Biochemist: How does a nanobody grip a surface where greasy side chains lie among charges and exposed backbone? That is the problem posed by this site on the flagellar assembly factor FliW from Micrococcales.

The target sequence is: MSTLVFEQPMPGLDPHTVYELDAVDGADGVFSLRPSDAPDVRLFVLEAAVYAPEYAPEVERASAEVGLGPGDSPRLLVVATPGESGTSVNLAAPVVVNESEGRAVQAILEGWDLRAPLP

The starting nanobody is: EVKLVESGGGLVQPGGSLRLSCAASGGTSRFGLVGWYRQTPGKQRDLVADINKDLGADYGDSVKGRFTISRDNTKNTVYLQMNSLKPEDTAVYYCARPKDLEGAVYRREDFYWGQGTQVTVSS

Computed backbone of the complex, before any changes:
Amino acid sequence: MSTLVFEQPMPGLDPHTVYELDAVDGADGVFSLRPSDAPDVRLFVLEAAVYAPEYAPEVERASAEVGLGPGDSPRLLVVATPGESGTSVNLAAPVVVNESEGRAVQAILEGWDLRAPLP
Amino acid sequence: EVKLVESGGGLVQPGGSLRLSCAASGGTSRFGLVGWYRQTPGKQRDLVADINKDLGADYGDSVKGRFTISRDNTKNTVYLQMNSLKPEDTAVYYCARPKDLEGAVYRREDFYWGQGTQVTVSS
């Protein structure tokens, strides 16, 4: 269980910036993400290093926004959508995390799939 | 429309076990998030457990290690095995799943809900 503080609300989730990140039992690299002040709201996020190891987006601006410098590696989480035909992930809007400080921001990227199949 | 029907509730002594079932109808044994919530009078519905084929199971802190959620996709049914029951587990138990199968944000007000089944743990 950890707390993430977003530099600004994620799209569609105003005004929430403080989230609890909790591991989901039975699935490595799967987490619930809940606003601390709205526990009735939840997303699932996946560790990109586990589920999309070749995912290497250009996130230098977002990394700087959360206090990472050149040569630092951000933690990348991707929002999952469980669906009737399977789970998809949003590779176009990763959550970029400074793990050591618990700071996060959702980057908006061009050229990546909004609904990529879970590998 | 999806309809959710809970069964398996009842009266049980502390330390006992119950198995709840939730049958979904609406024509599909489709994969998605589905789970169990419970409510005591005057409180919001609290997550007990939910399960997703690809994303595993999540449990409320007070039931971890005692309750197990499972799903039979061939019967479009989800189960909650409730062991080591305590008086604090007394509640109406609801089966629920999101209405929007394409959305990534889950808001409990936007779920389909069953009618509920009463579980009472009392000596």

Structural biologist: It needs both kinds of chemistry. Numbering each chain sequentially, without an antibody scheme, binder L33, L55 and Y106 in the loops CDR1, CDR2 and CDR3 lie against target F44, on a strand. Binder D50 and D58 pair with target R42, in a loop. All structures here are computed, and each effect reflects how a prediction model rates the interface rather than a measurement.

Biochemist: Call the best design so far the template. What does the first step, E102→V in CDR3, do to it?

Structural biologist: The variant is predicted to bind worse. The glutamate makes a salt bridge and a backbone hydrogen bond with target R115, while valine finds no lasting partner, and some contacts elsewhere disappear too. Losing the charge pair is a plausible cause, and E102 stays.

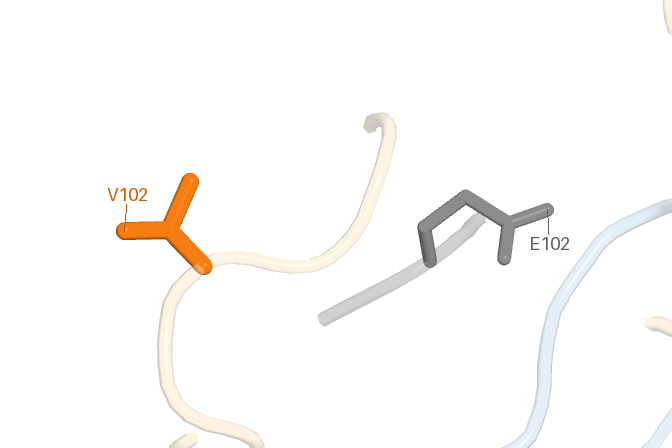
E102→V, with the old binder laid onto the new pose, the old side chain gray and the new one orange; target residues, blue in close-ups, are too distant to appear here. These views use one predicted model apiece and draw its polar contacts as dashes; the description keeps to bonds found in a majority of the models.

Biochemist: What about F31→L in CDR1?

Structural biologist: The calculation favors it, so it enters the template. Phenylalanine only grazes target G83 and E84, and leucine has no stable contact. Elsewhere, binder L55 gains packing against target T87 while binder L101 leaves target E84. That exchange does not clearly explain the gain.

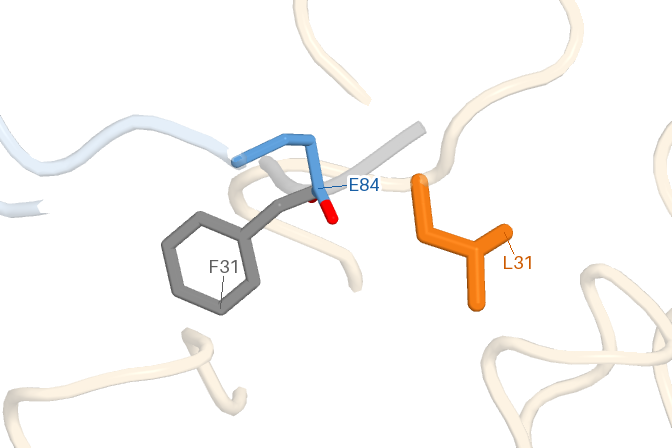
F31→L near target E84, with the old binder laid onto the new pose.

Biochemist: And D54→H in CDR2?

Structural biologist: The modelled interaction gets weaker, so D54 remains. Aspartate rests against target T87 and hydrogen bonds to it, backbone included. Histidine instead leans on target G86, and binder L55 loses its contact with target T87. The small carboxylate probably fits this loop's hydrogen bond donors better than a ring does.

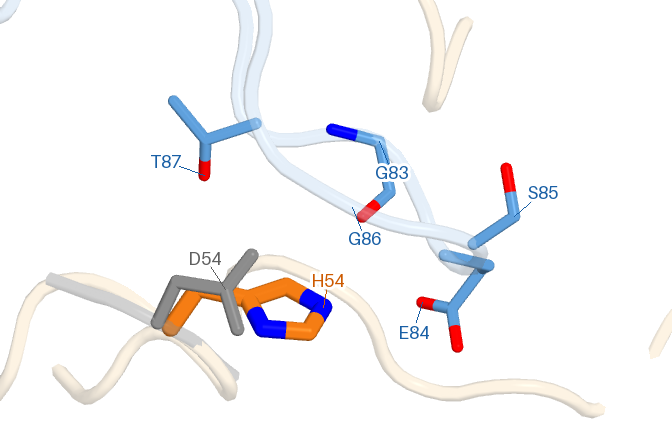
D54→H beside the target stretch from G83 to T87.

Biochemist: Suppose S29→L and L31→I in CDR1 come together with G103→I in CDR3.

Structural biologist: That combination is predicted to bind better, and all three carry forward. Binder I31 now packs against target G83 and E84, binder I103 brushes target A80 to P82, and binder position 29 still has no steady partner. Binder E102 gains contact with target G83, though the salt bridge from binder D58 to target R34 is among the losses. The credit cannot be assigned to one substitution.

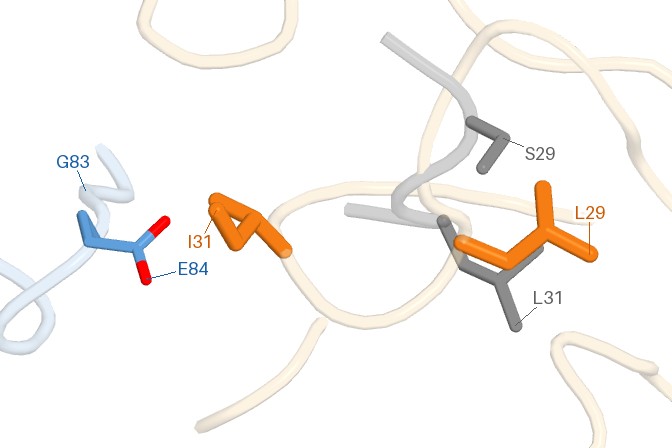
L31→I and S29→L with target G83 and E84, the old binder laid onto the new pose.

Biochemist: How does R107→T in CDR3 fare?

Structural biologist: It is predicted to be harmful and is left out. Arginine hydrogen bonds to the backbone of target G12, whereas threonine merely skims target D40 and V41. The shorter side chain presumably cannot reach that backbone.

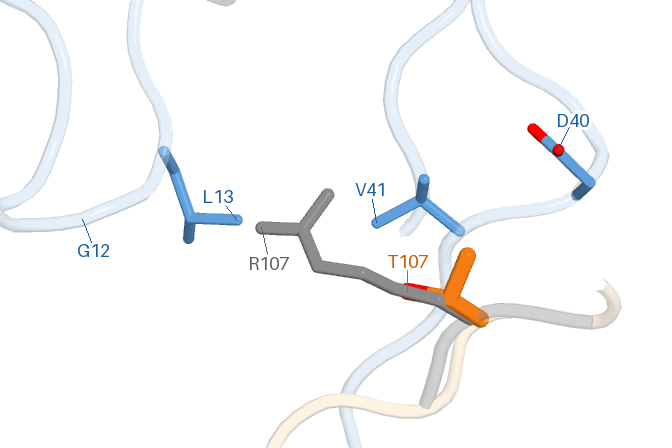
R107→T with target G12, L13, D40 and V41.

Biochemist: What if binder position 103 turns polar, with I103→N?

Structural biologist: Predicted binding is about the same, and the template keeps isoleucine. Both residues make only glancing contact around target T81 and P82, although binder A104 now settles against target T81. Little seems to depend on a greasy side chain here.

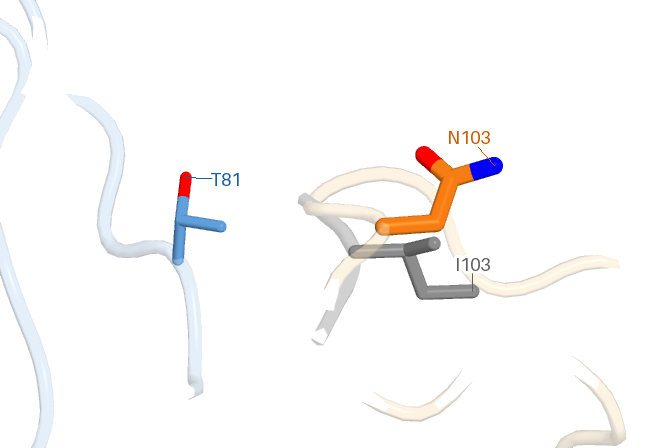
I103→N beside target T81.

Biochemist: What happens with G32→Y in CDR1?

Structural biologist: The modelled interaction gets stronger, and Y32 joins the template. Glycine lightly touches target P82, yet tyrosine has no steady contact. Instead, binder L55 and L101 gain packing on target P82, and L101 on target G83 as well. Binder R30 loses a salt bridge to target E84, and binder I31 leaves target G83. The benefit may be indirect, through the way the loops sit.

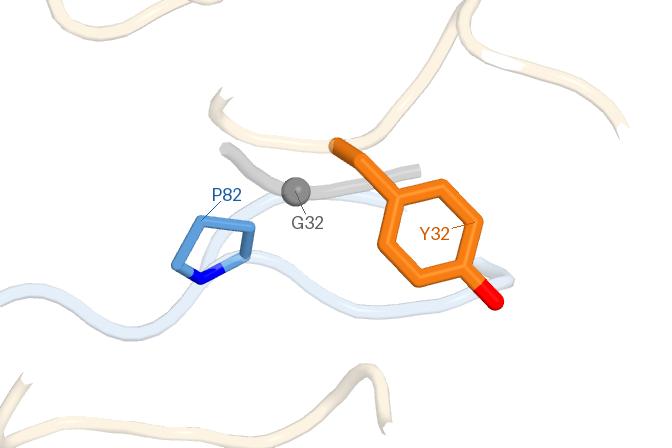
G32→Y near target P82.

Biochemist: D50→E in CDR2 keeps the charge and adds a methylene. What follows?

Structural biologist: It is predicted to bind far worse, so D50 stays. Glutamate still forms the salt bridge with target R42 and even packs against it. However, binder D58 loses its own bridge to that arginine, and binder L55 and E102 lose contacts with target P82 and E84, respectively. My inference is that the extra length upsets an arrangement in which two acids share one arginine.

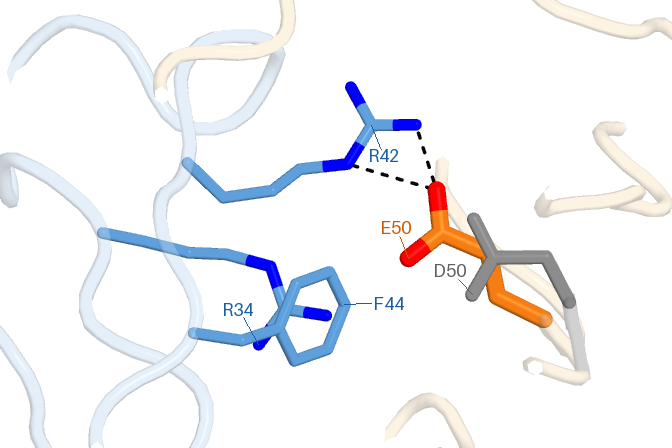
D50→E with target R34, R42 and F44.

Biochemist: And the CDR3 substitution Y106→M?

Structural biologist: The calculation disfavors it, and tyrosine is retained. The backbone hydrogen bond to target R42 survives, but methionine lies against target P82 where tyrosine lies against target F44. Binder L55 also loses its hold on that proline. An aromatic ring probably makes the better partner for the phenylalanine.

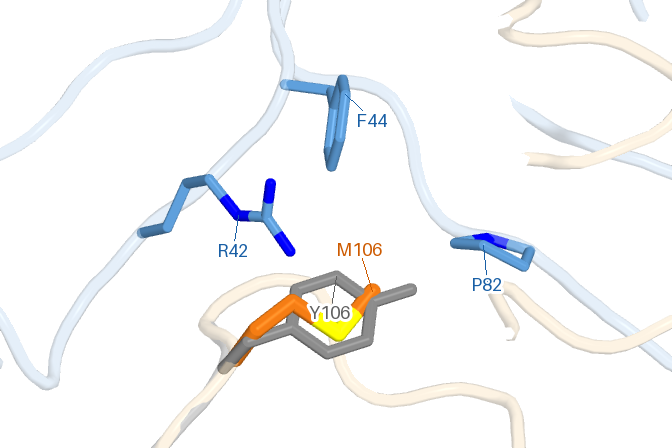
Y106→M with target R42, F44 and P82.

Biochemist: What about pairing G56→R in CDR2 with I103→N?

Structural biologist: The modelled interaction gets much weaker, and neither is kept. In the template, binder G56 sits lightly against target V24, D25 and A27. The variant cannot be placed reliably, so its contacts are unknown. Since I103→N alone appears harmless on an earlier template, suspicion falls on the arginine, perhaps because the loop needs glycine's small size or flexibility.

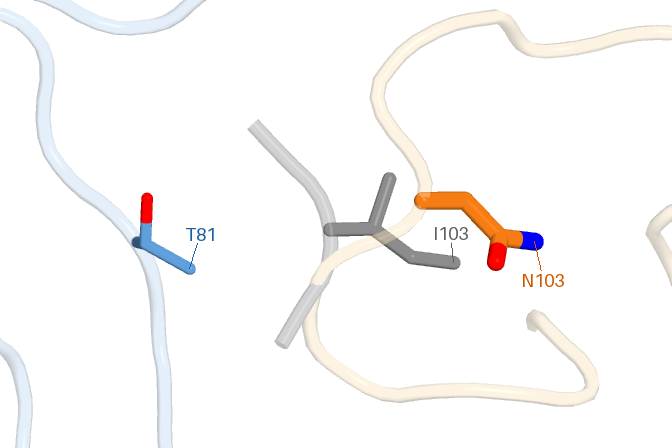
I103→N near target T81, with the variant laid onto the earlier design's pose.

Biochemist: How about two isomer swaps, L33→I in CDR1 and L101→I in CDR3?

Structural biologist: Together they are predicted to be harmless, without an advantage, so the leucines remain. Binder I33 keeps the contact with target F44 and adds target P82, while binder I101 covers target P82 to E84 just as leucine does. Either branching pattern seems to fit.

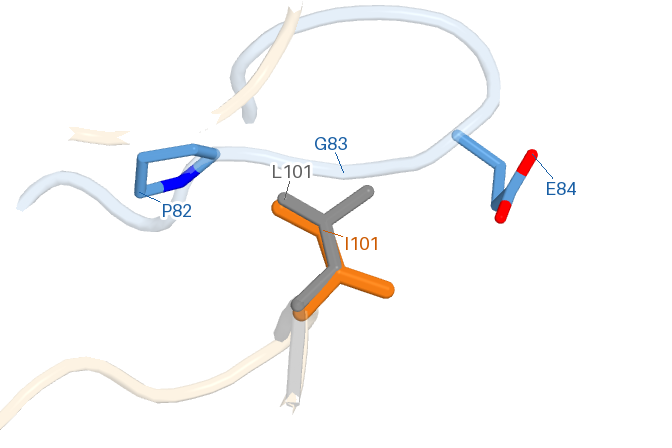
L101→I with target P82, G83 and E84.

Biochemist: Take Y59→T in CDR2 with L101→N and Y106→K in CDR3. What is the effect?

Structural biologist: This step is strongly disfavored by the calculation, and the template stands. No trustworthy arrangement of the complex emerges. In the template, binder L101 covers target P82 to E84, binder Y106 meets target F44, and binder Y59 grazes target D25 and R34. Polar replacements plausibly sacrifice that packing, though their separate effects are unknown.

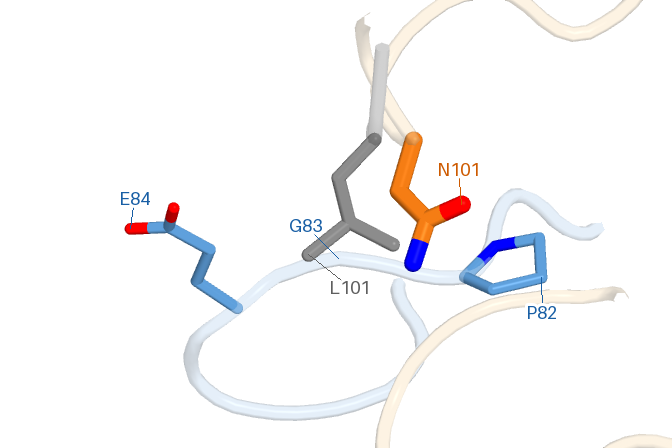
L101→N with target P82, G83 and E84.

Biochemist: What comes of A57→W in CDR2 together with I103→L?

Structural biologist: Predicted binding hardly changes, and neither carries forward. Tryptophan preserves alanine's backbone hydrogen bond to target D25 and adds backbone bonding and packing with target G26. Leucine stays as peripheral as isoleucine. Target D25 gains a salt bridge with binder K64 but also comes close to the like charge of binder D58, so gains and costs may cancel.

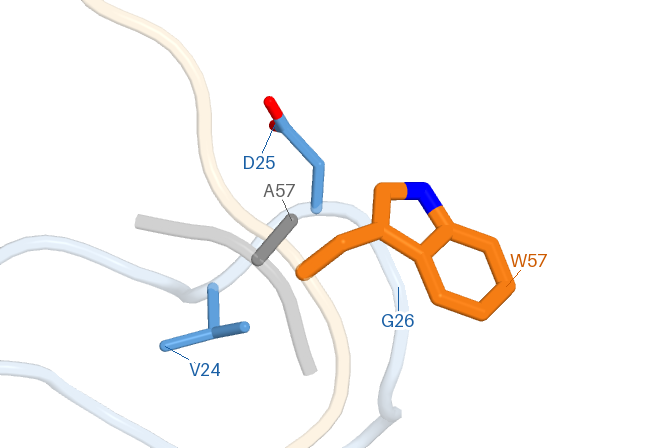
A57→W with target V24, D25 and G26.

Biochemist: And removing a methyl group in CDR3, with A104→G?

Structural biologist: That is predicted to be very harmful, so alanine stays. Both residues lightly touch target R42, L43 and V79 to T81. Glycine loses a faint contact with target F44, and binder E102 loses its hydrogen bond to the backbone of target E84. These changes hardly explain so large an effect. The methyl may fill a small hollow or restrain the loop.

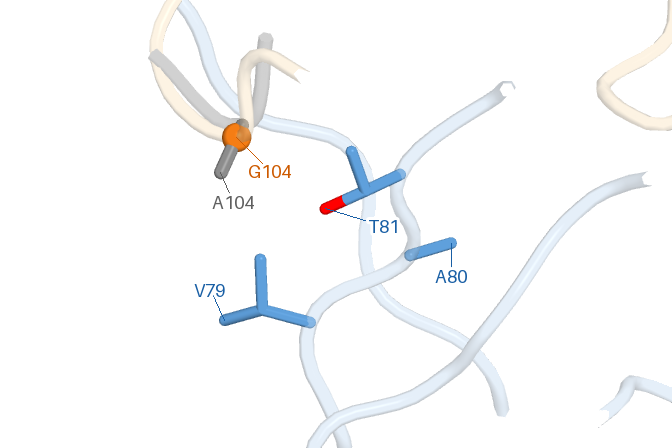
A104→G with target V79, A80 and T81.

Biochemist: What do V34→T in CDR1 and V105→I in CDR3 do?

Structural biologist: The pair is predicted to be helpful and enters the template. Binder position 34 has no persistent target contact either way. Binder V105 packs against target L13 and L43, whereas isoleucine retains only the first. Binder E102 and R108 also lose contacts, so the interface offers no clear explanation, and neither substitution can be singled out.

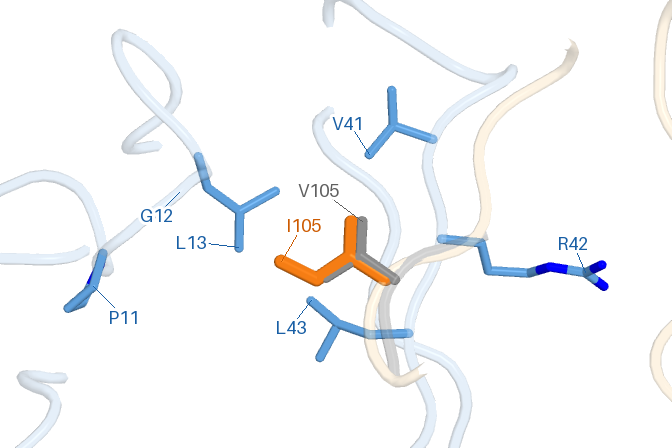
V105→I with target P11 to L13 and V41 to L43.

Biochemist: And E102→G, I103→L and I105→M together in CDR3?

Structural biologist: Binding is predicted to be far worse, and none is adopted. In the template, binder E102 bonds to target R115 and the backbone of target P82, binder I103 is peripheral, and binder I105 rests on target L13. The variant has no dependable pose to compare. Losing the glutamate is a reasonable suspect given E102→V, but this step does not isolate it.

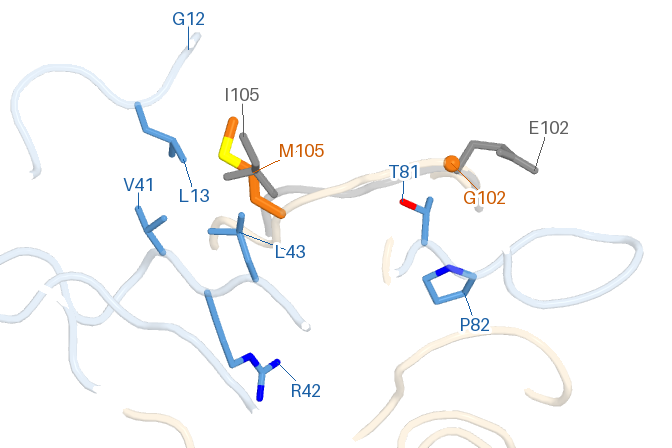
I105→M and E102→G with target G12, L13, V41 to L43, T81 and P82.

Biochemist: Which design ranks highest overall?

Structural biologist: The template carrying S29→L, F31→I, G32→Y, V34→T, G103→I and V105→I. It is predicted to bind far better than the start, with a confidently modelled interface.

Its sequence is: EVKLVESGGGLVQPGGSLRLSCAASGGTLRIYLTGWYRQTPGKQRDLVADINKDLGADYGDSVKGRFTISRDNTKNTVYLQMNSLKPEDTAVYYCARPKDLEIAIYRREDFYWGQGTQVTVSS

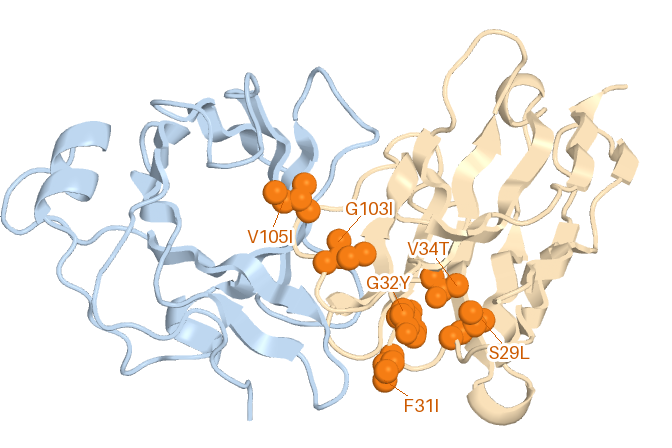
The whole final complex, with the target pale blue, the binder pale orange and side chains that differ from the start as orange spheres.

Biochemist: So what does this target want from a binder?

Structural biologist: The predictions favor short acids at binder positions 50 and 58 around target R42, aspartate at 54 for target T87, glutamate at 102 for target R115, and arginine at 107 to reach the backbone of target G12. For packing, they favor aromatic binder Y106 on target F44, with aliphatic side chains at binder positions 31, 33, 55 and 101 covering that phenylalanine and the target's P82 to E84 loop. The best design also sets binder I105 against target L13 and carries Y32, whose predicted benefit seems indirect.

Binder position 103 appears tolerant, as does 57, which bonds through its backbone. The calculation disfavors lengthening binder D50, trimming A104 to glycine, and combinations that put arginine at 56 or polar residues at 101 and 106. Here even a single carbon can carry a large predicted cost.